# Replacements in an antibody Fv against an HPt domain-containing protein

The target is an HPt domain-containing protein from Parvularculaceae: MALIDVHHLNQYVAGDRALRDEILAIYEQQVETWAEVLNPMANDTAWRDAAHALKGASRGVGAWEIGQICEEAEGMIGPEASLDDRADALNRLRDVVRATINEVRRLRQS

Starting Fv, numbered sequentially along each chain: VH: EVQLVESGGGLVQPGGSLRLSCAASGFPVSVLDMSWVRQAPGKGLEWVSVILNDGSTSYADSVKGRFTISRHNSKNTLYLQMNSLRAEDTAVYYCARDIFGNFVWGQGTTVTVSS VL: DIVMTQSPSFLSASVGDRVTITCRASQGIYFMVAWYQQKPGKAPKLLIYAAKNLKSGVPSRFSGSGSGTEFTLTISSLQPEDFATYYCQQTFDTSRLTFGQGTKLEIK

Computed backbone of the complex, before any changes:
Amino acid sequence: MALIDVHHLNQYVAGDRALRDEILAIYEQQVETWAEVLNPMANDTAWRDAAHALKGASRGVGAWEIGQICEEAEGMIGPEASLDDRADALNRLRDVVRATINEVRRLRQS
Amino acid sequence: EVQLVESGGGLVQPGGSLRLSCAASGFPVSVLDMSWVRQAPGKGLEWVSVILNDGSTSYADSVKGRFTISRHNSKNTLYLQMNSLRAEDTAVYYCARDIFGNFVWGQGTTVTVSS
Amino acid sequence: DIVMTQSPSFLSASVGDRVTITCRASQGIYFMVAWYQQKPGKAPKLLIYAAKNLKSGVPSRFSGSGSGTEFTLTISSLQPEDFATYYCQQTFDTSRLTFGQGTKLEIK
């Protein structure tokens, strides 16, 4: 599975390389910051808001795997939500986020 | 380079209409959120309207029903149709491009509503 | 709508001073604040986005901090070109963006 769907992203920016690079630079900051808000001990609202925001941003740039993990995390609220499920989702997310940021940096240099 | 150039401002009587244009270069207007923001003489910034990249629109309560935001993608131009103008609509009108809260602004065009 | 309240509305300071401008949101908006500088007759210029990220080309004497409902813009050592009006903007609700009322920074 590609870390970023380059075909989707290029279609989204109508082939504009400078716009692509600007969007990716800002996305890198967004993903890092929202990932810091995701905390297994956070209240349901903060957890859901961060997962939702990161899901939307990630799907916008074609980071589908981050989007999918965030969709799963977004539902981890309420009395049946477990700390273990949130911790597992966050561990998976951190790994994919790190790899995705490295790919963003490579794309901006190419 | 990104540039936004507003035009279409002028002097108009209360109850009149104007259409503002914002010609964009360096990016396609169709792919990003675009906003109009105004500033009355000696006053602060007031958000007016947004058109999101998916085409949905939103308006400040003070202009809702009187103003319409739109864009023409092949002309790469954003528009603000202003109807039933009032004295309190007197302002410099800016268009802006938005990437995750990272605004780039035009130079502004002045609208004066006066009898 | 999310109301953004800036303080002070007016600030008089000397070159070399450290100044701080505060913005409070009427609800939690996490880190979704931008800061702008505006000089008379000019369009606003973005300084900081997402509460603390400096826009490219903006001098490092500008910094932003805060989260939740309280945010600050700091200029560590005022320069002559920094006398301007400063605005905060919430960027959390992208369909109804709102600005603070502004802080005019004048030379003493």

All structures here are models, and every effect on binding is predicted from them rather than measured.

Mutant 1 combines heavy N53G, D54Y and N102A. Heavy Asn53 hydrogen-bonds to target Tyr12, heavy Asn102 touches target Ile26, and heavy Asp54 has no steady partner. With these in place, predicted binding is far weaker than for the working design, which is the starting Fv. The mutant cannot be placed reliably. Removing the amides may cost useful contacts, but no single replacement can be blamed.

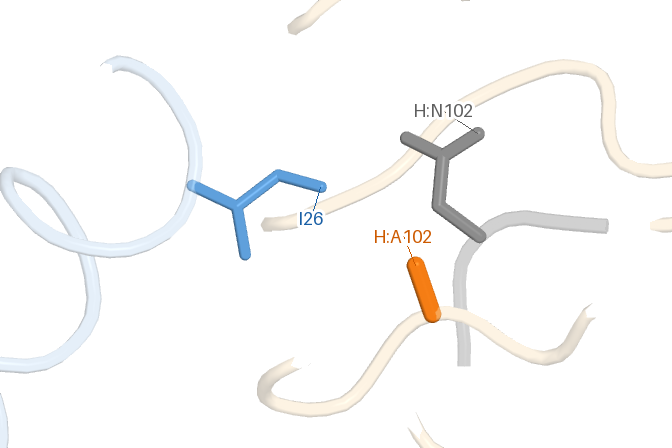
Heavy N102A beside target Ile26, with the old side chain gray, the new one orange and the target blue. Here and below, any dashes link polar atoms that lie close in one sampled model; a bond that most other predictions lack is treated as absent in the text.

Mutant 2 carries light Y30F and F31W in CDR-L1. Light Tyr30 lies against target Trp34, Val37, Ala46 and Asp49 and hydrogen-bonds to Asp49, while light Phe31 meets target Thr33, Trp34 and Val37. Were the binder to take on both, the expected result would be a large loss of binding. No dependable arrangement emerges. The missing hydroxyl or the bulkier neighboring ring could be responsible.

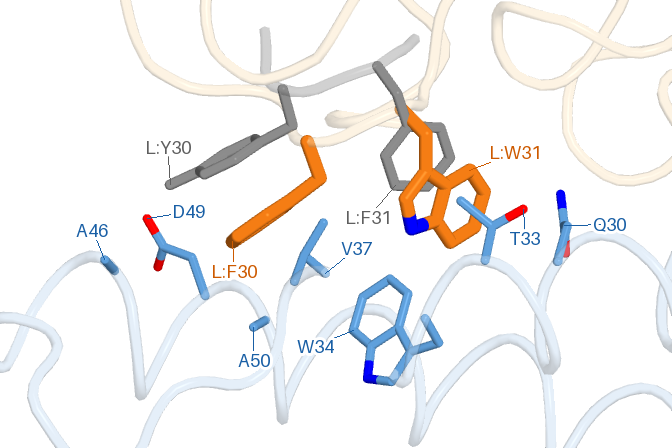
Light Y30F and F31W near target Thr33, Trp34, Val37 and Asp49.

Mutant 3 has heavy R97N with light Y49D and N53D. Heavy Arg97 forms a salt bridge with target Glu22, light Tyr49 covers target Ile26, and light Asn53 touches target Gln29. This variant is predicted to be strongly affinity-lowering, and its placement is uncertain. All three replacements make the binder more negative, which probably suits an acidic target poorly.

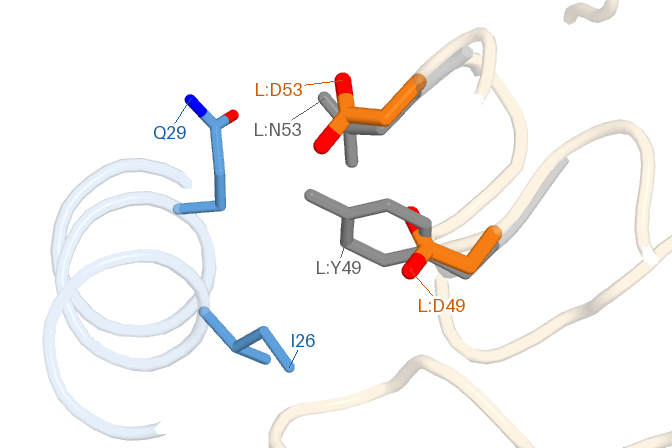
Light N53D and Y49D laid onto the earlier pose, with target Ile26 and Gln29.

Mutant 4 pairs light F31Y and Y49S. The old rings contact the target's Thr33, Trp34 and Val37 patch and its Ile26, respectively. With the pair in place, modelled binding is weaker than for the working design, and the binding geometry is unresolved. Serine is probably too short to cover Ile26, though the added hydroxyl at light 31 may also matter.

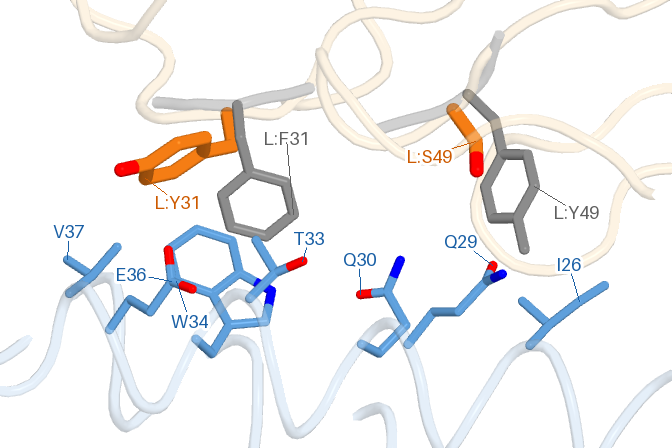
Light F31Y and Y49S near target Ile26, Thr33, Trp34 and Val37.

Mutant 5 makes only light F31L, exchanging the ring that rests on target Thr33, Trp34 and Val37. Were the binder to adopt it, a large loss of binding would be expected. The model gives no trustworthy complex to explain why. Hydrophobicity alone is apparently not enough here.

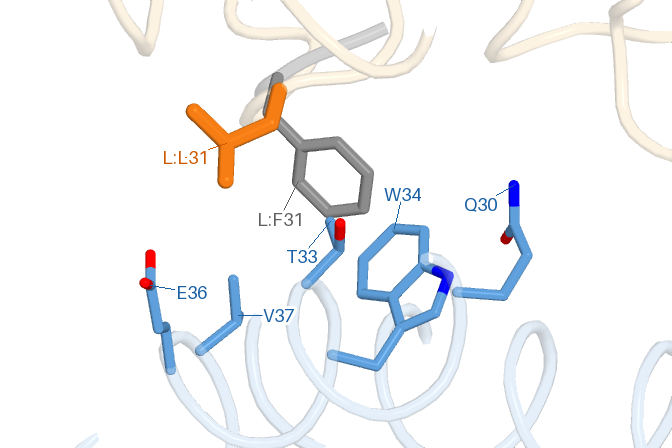
Light F31L with target Thr33, Trp34 and Val37.

Mutant 6 combines heavy L32F with light Y30L and N53I. Heavy Leu32 touches target Leu19, light Tyr30 spans the surface from target Trp34 to Asp49, and light Asn53 meets target Gln29. The variant is computed to be strongly affinity-lowering, with no reliable docking. Leucine lacks both the ring and the hydroxyl of Tyr30, a plausible cause that is not isolated here.

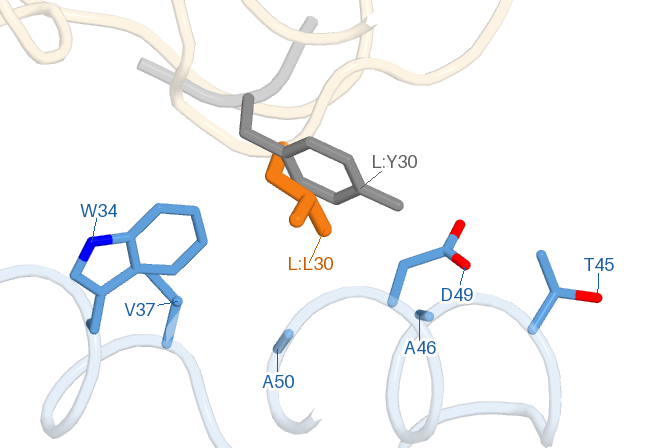
Light Y30L near target Trp34, Val37, Ala46 and Asp49.

Mutant 7 introduces heavy V31W, heavy F100W and light N53W. Heavy Val31 contacts target Tyr12, including a backbone hydrogen bond. Heavy Phe100 meets target Ile26, Gln30 and Ala57, and light Asn53 touches target Gln29. With these in place, predicted binding is far stronger, and this becomes the working design.

Heavy Trp31 reaches target Leu9, Tyr12, Ile23 and Gly60, hydrogen-bonding to the Gly60 backbone. Heavy Trp100 settles against target Ile23, Tyr27, Gln30, Ala57 and Val61, with a backbone hydrogen bond to Gln30. Light Trp53 lies along target Gln29, Glu32 and Thr33. Heavy Glu1 gains a backbone hydrogen bond to target Asp16, and heavy Val2 and Phe27 meet target Leu19, while the heavy Arg97 salt bridge disappears. The larger rings probably fill nonpolar space between the target's helices, although their individual shares are unknown.

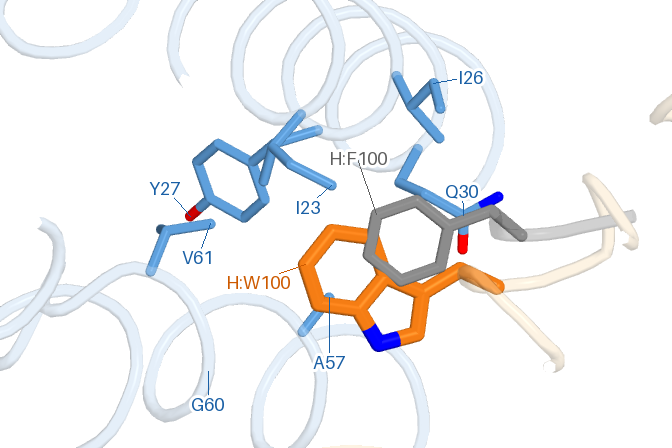
Heavy F100W among target Ile23, Ile26, Tyr27, Gln30, Ala57 and Val61.

Mutant 8 carries light Y30R, F31Y and F92H. All three old rings touch target Trp34, and light Tyr30 and Phe92 also reach target Asp49. Were the working design to take these on, the predicted result would be a large loss of binding. No credible placement is found. More polar side chains may suit the surface around Trp34 poorly, even though arginine could in principle pair with Asp49.

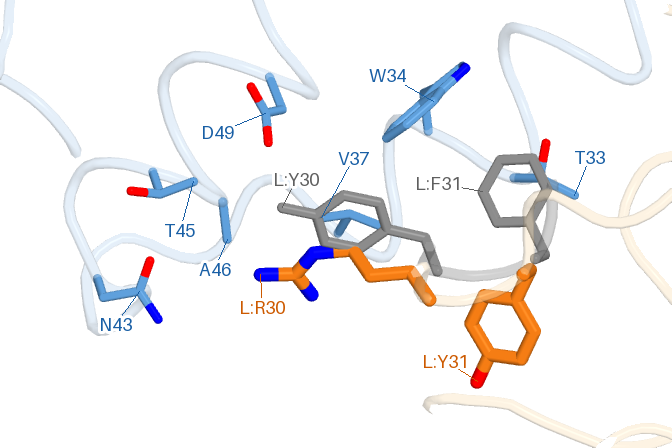
Light Y30R and F31Y laid onto the earlier pose, near target Trp34, Val37 and Asp49.

Mutant 9 pairs heavy R97F with light F31V. Heavy Arg97 now has no steady target contact, and light Phe31 still meets target Thr33, Trp34 and Val37. The variant is predicted to be affinity-enhancing and becomes the working design.

Heavy Phe97 also stays off the target, and light Val31 touches only target Thr33. Heavy Trp31 gains target Val13 and heavy Trp100 gains target Ile26, while heavy Phe27 leaves target Leu19 and Trp31 loses its packing against target Gly60 but keeps the hydrogen bond. The Fv may be seated slightly better, but neither replacement can be credited alone. The contacts do not explain why valine is accepted here when leucine in the starting design is not.

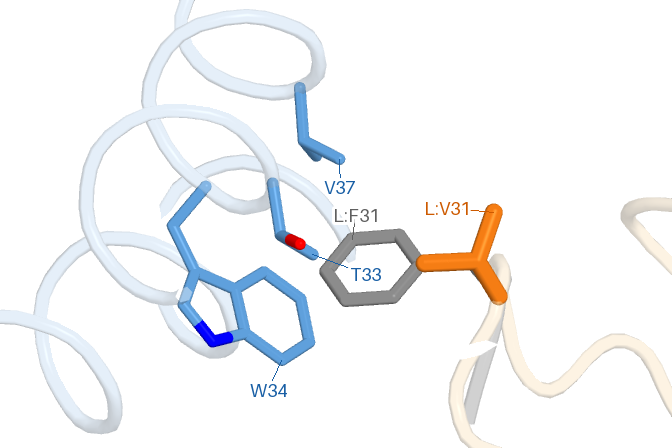
Light F31V with target Thr33, Trp34 and Val37.

Mutant 10 has heavy W31L with light Y30W and F92Y. Heavy Trp31 contacts target Leu9, Tyr12, Val13, Ile23 and Gly60. Light Tyr30 touches target Trp34 and Val37, and light Phe92 touches target Trp34 and Asp49. With these in place, computed binding is far weaker than for the working design, and the complex is poorly defined. Leucine may underfill the heavy 31 site, or the enlarged light-chain rings may crowd Trp34.

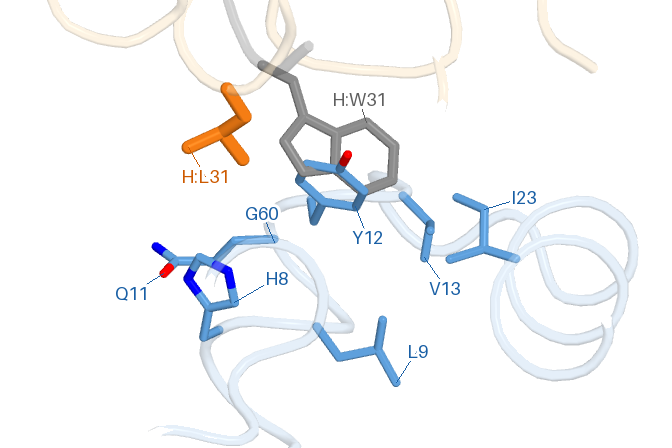
Heavy W31L near target Leu9, Tyr12, Val13, Ile23 and Gly60.

Mutant 11 makes heavy D33N, at a CDR-H1 residue with no steady target contact. Were the binder to take it on, the expected result would be an improvement in binding, so it becomes the working design. Heavy Asn33 likewise has no steady partner, though light Tyr30 gains contact with target Glu36. The effect looks indirect. Removing a negative charge may ease repulsion from the acidic target or help the loop settle.

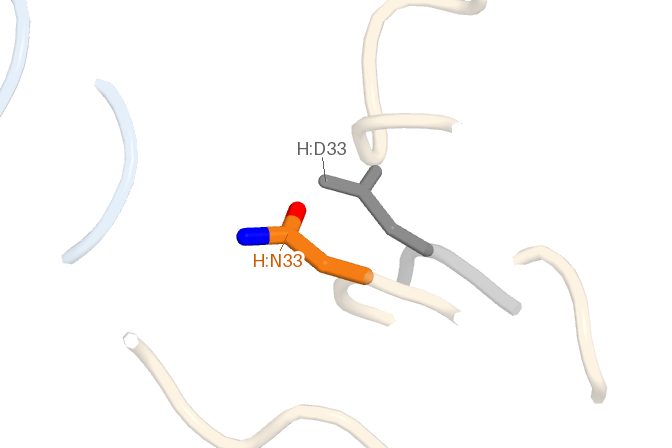
Heavy D33N, with no target residue close enough to be drawn.

Mutant 12 makes light W53N, restoring the starting residue where tryptophan touches and hydrogen-bonds to target Gln29. The variant is predicted to be roughly affinity-preserving, and the working design stays as it is. Asparagine keeps the contact without the hydrogen bond. This suggests that the large ring contributes little at this stage.

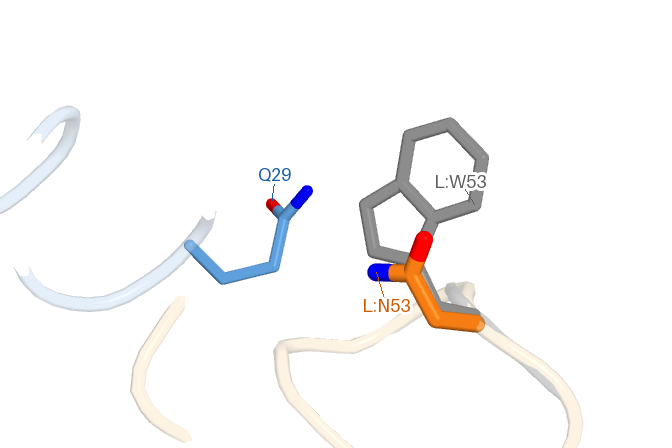
Light W53N beside target Gln29.

Mutant 13 makes heavy W100N in CDR-H3, where tryptophan sits among target Ile26, Tyr27, Gln30, Ala57 and Val61. With it in place, predicted binding is far weaker than for the working design. The Fv no longer finds a convincing position. A small polar amide probably cannot fill this mostly nonpolar site, which marks Trp100 as a likely anchor.

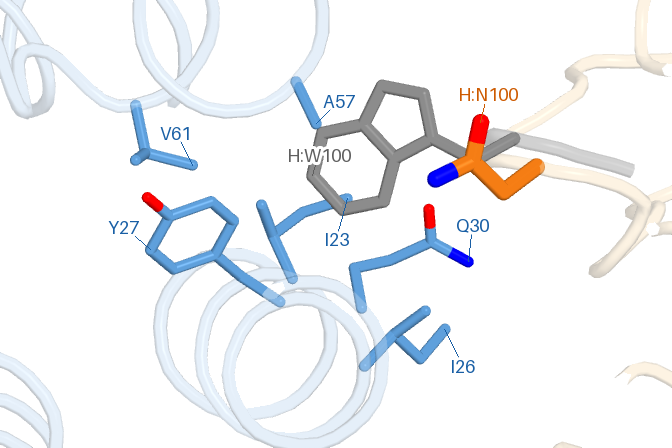
Heavy W100N laid onto the earlier pose, with target Ile26, Tyr27, Gln30, Ala57 and Val61.

Mutant 14 makes light W53F, again replacing the ring that touches and hydrogen-bonds to target Gln29. Were the binder to adopt it, essentially no change in binding would be expected, and Trp53 is kept. Phenylalanine still touches Gln29 but has no side-chain donor. As with asparagine, the hydrogen bond seems dispensable.

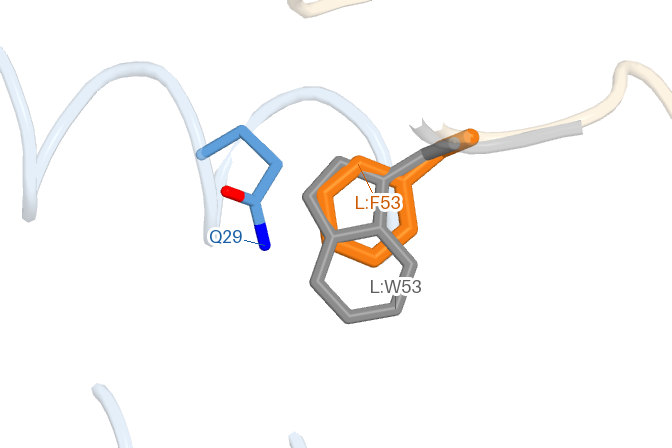
Light W53F beside target Gln29.

Mutant 15 makes heavy W31F. The tryptophan contacts target Leu9, Tyr12, Val13 and Ile23 and hydrogen-bonds to the backbone of target Gly60. The variant is computed to be about affinity-preserving, and the working design is unchanged. Phenylalanine keeps the same nonpolar partners without the hydrogen bond, and heavy Leu32 picks up target Ile23. Aromatic packing therefore seems to matter more here than the bond to Gly60.

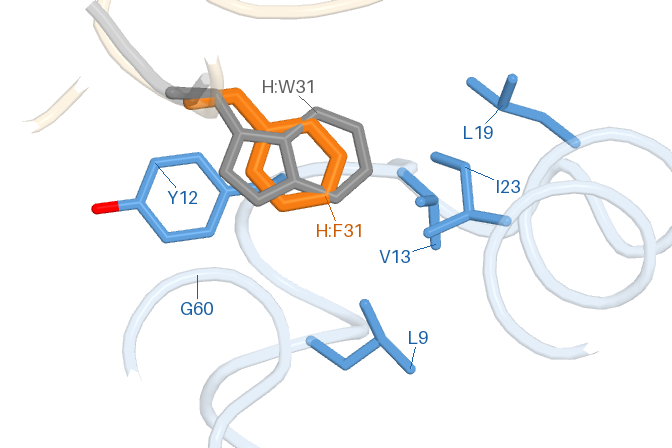
Heavy W31F among target Leu9, Tyr12, Val13, Ile23 and Gly60.

Mutant 16 combines light Y30D, Y49W and F92P. Light Tyr30 now meets target Thr33, Glu36 and Val37. Light Tyr49 covers target Ala25, Ile26 and Gln29, and light Phe92 touches target Trp34 and Val37. With these in place, modelled binding is far weaker than for the working design.

The Fv shifts on the target. Light Asp30 only grazes target Val37, light Pro92 has no steady partner, and light Trp49 meets target Gln29 and Gln30. Heavy Trp100 gains target Ile23 and Gly60, but heavy Trp31 loses target Leu9, light Met32 loses target Thr33, and light Ala50 loses target Gln29. Stripping the rings from the Trp34 and Val37 patch is a likely cause, and a carboxylate near target Glu36 may add to the cost.

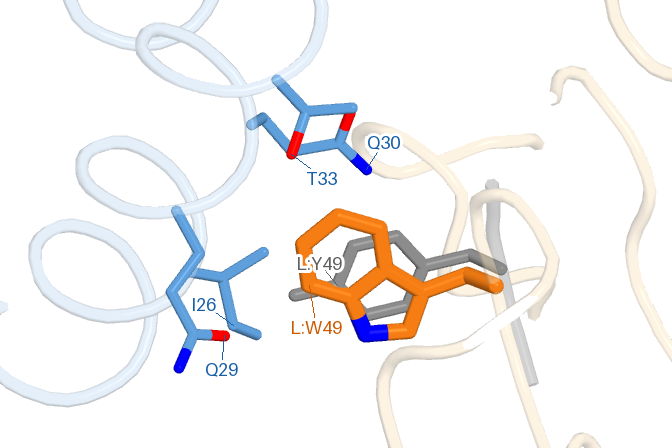
Light Y49W with the old binder laid onto the new pose, near target Ile26, Gln29 and Gln30.

Mutant 17 makes light Y30F alone, removing the hydroxyl from the ring that touches target Thr33, Glu36 and Val37. Were the binder to take it on, the predicted result would be a large loss of binding, so Tyr30 stays.

Light Phe30 lies against target Val37 and Ala46. The hydrogen bond to target Gln29 passes from light Trp53 to light Tyr49, light Tyr49 leaves target Ala25, and light Ala50 leaves Gln29. Heavy Trp100 gains target Ile23 and a backbone hydrogen bond to target Gln30. The hydroxyl may help position the light chain, but it has no steady hydrogen bond to the target in the working design, so the contacts do not explain the size of the loss.

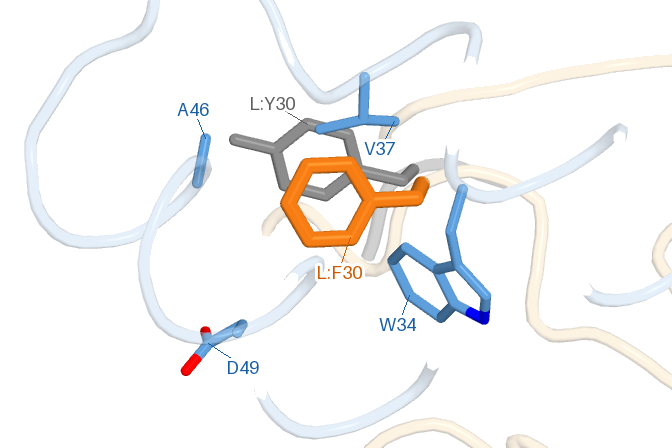
Light Y30F with the old binder laid onto the new pose, near target Trp34, Val37, Ala46 and Asp49.

The best design overall is mutant 11, which carries heavy V31W, D33N, R97F and F100W with light F31V and N53W. Its modelled interface is confident, and it is predicted to bind far more strongly than the starting Fv.

Final sequence: VH: EVQLVESGGGLVQPGGSLRLSCAASGFPVSWLNMSWVRQAPGKGLEWVSVILNDGSTSYADSVKGRFTISRHNSKNTLYLQMNSLRAEDTAVYYCAFDIWGNFVWGQGTTVTVSS VL: DIVMTQSPSFLSASVGDRVTITCRASQGIYVMVAWYQQKPGKAPKLLIYAAKWLKSGVPSRFSGSGSGTEFTLTISSLQPEDFATYYCQQTFDTSRLTFGQGTKLEIK

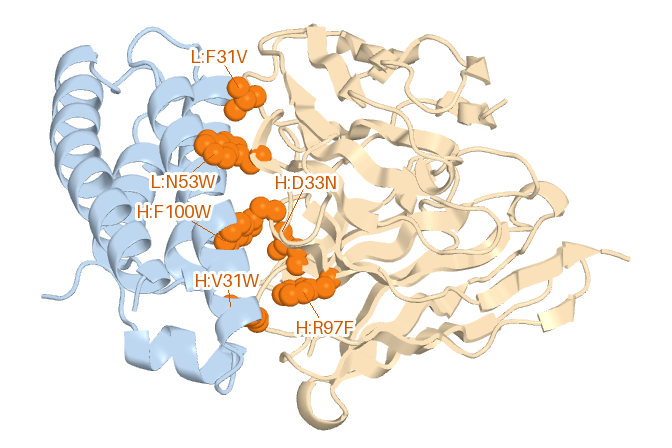
The whole final complex, with the target pale blue, the binder pale orange and the side chains that differ from the start as orange spheres.

The predictions favor large aromatics at two heavy-chain sites on this helical target. Heavy 100 suits tryptophan, against target Ile26, Tyr27, Gln30, Ala57 and Val61. Heavy 31 takes tryptophan or phenylalanine, against target Leu9, Tyr12, Val13 and Ile23. On the light chain they favor tyrosine specifically at position 30, beside target Thr33, Glu36 and Val37. Keeping light Tyr49 over target Ile26 and light Phe92 over target Trp34 also looks prudent, although neither is tested alone.

Light 53 is permissive, accepting tryptophan, phenylalanine or asparagine beside target Gln29. Neutral asparagine is preferred to aspartate at heavy 33, and light Val31 is supported only together with heavy Phe97. In the final model, light Lys55 supplies the salt bridge to target Glu22. The predictions argue against a small polar residue at heavy 100, replacing light Tyr30, leucine at light 31 in the starting context and, more tentatively, added negative charge facing the target.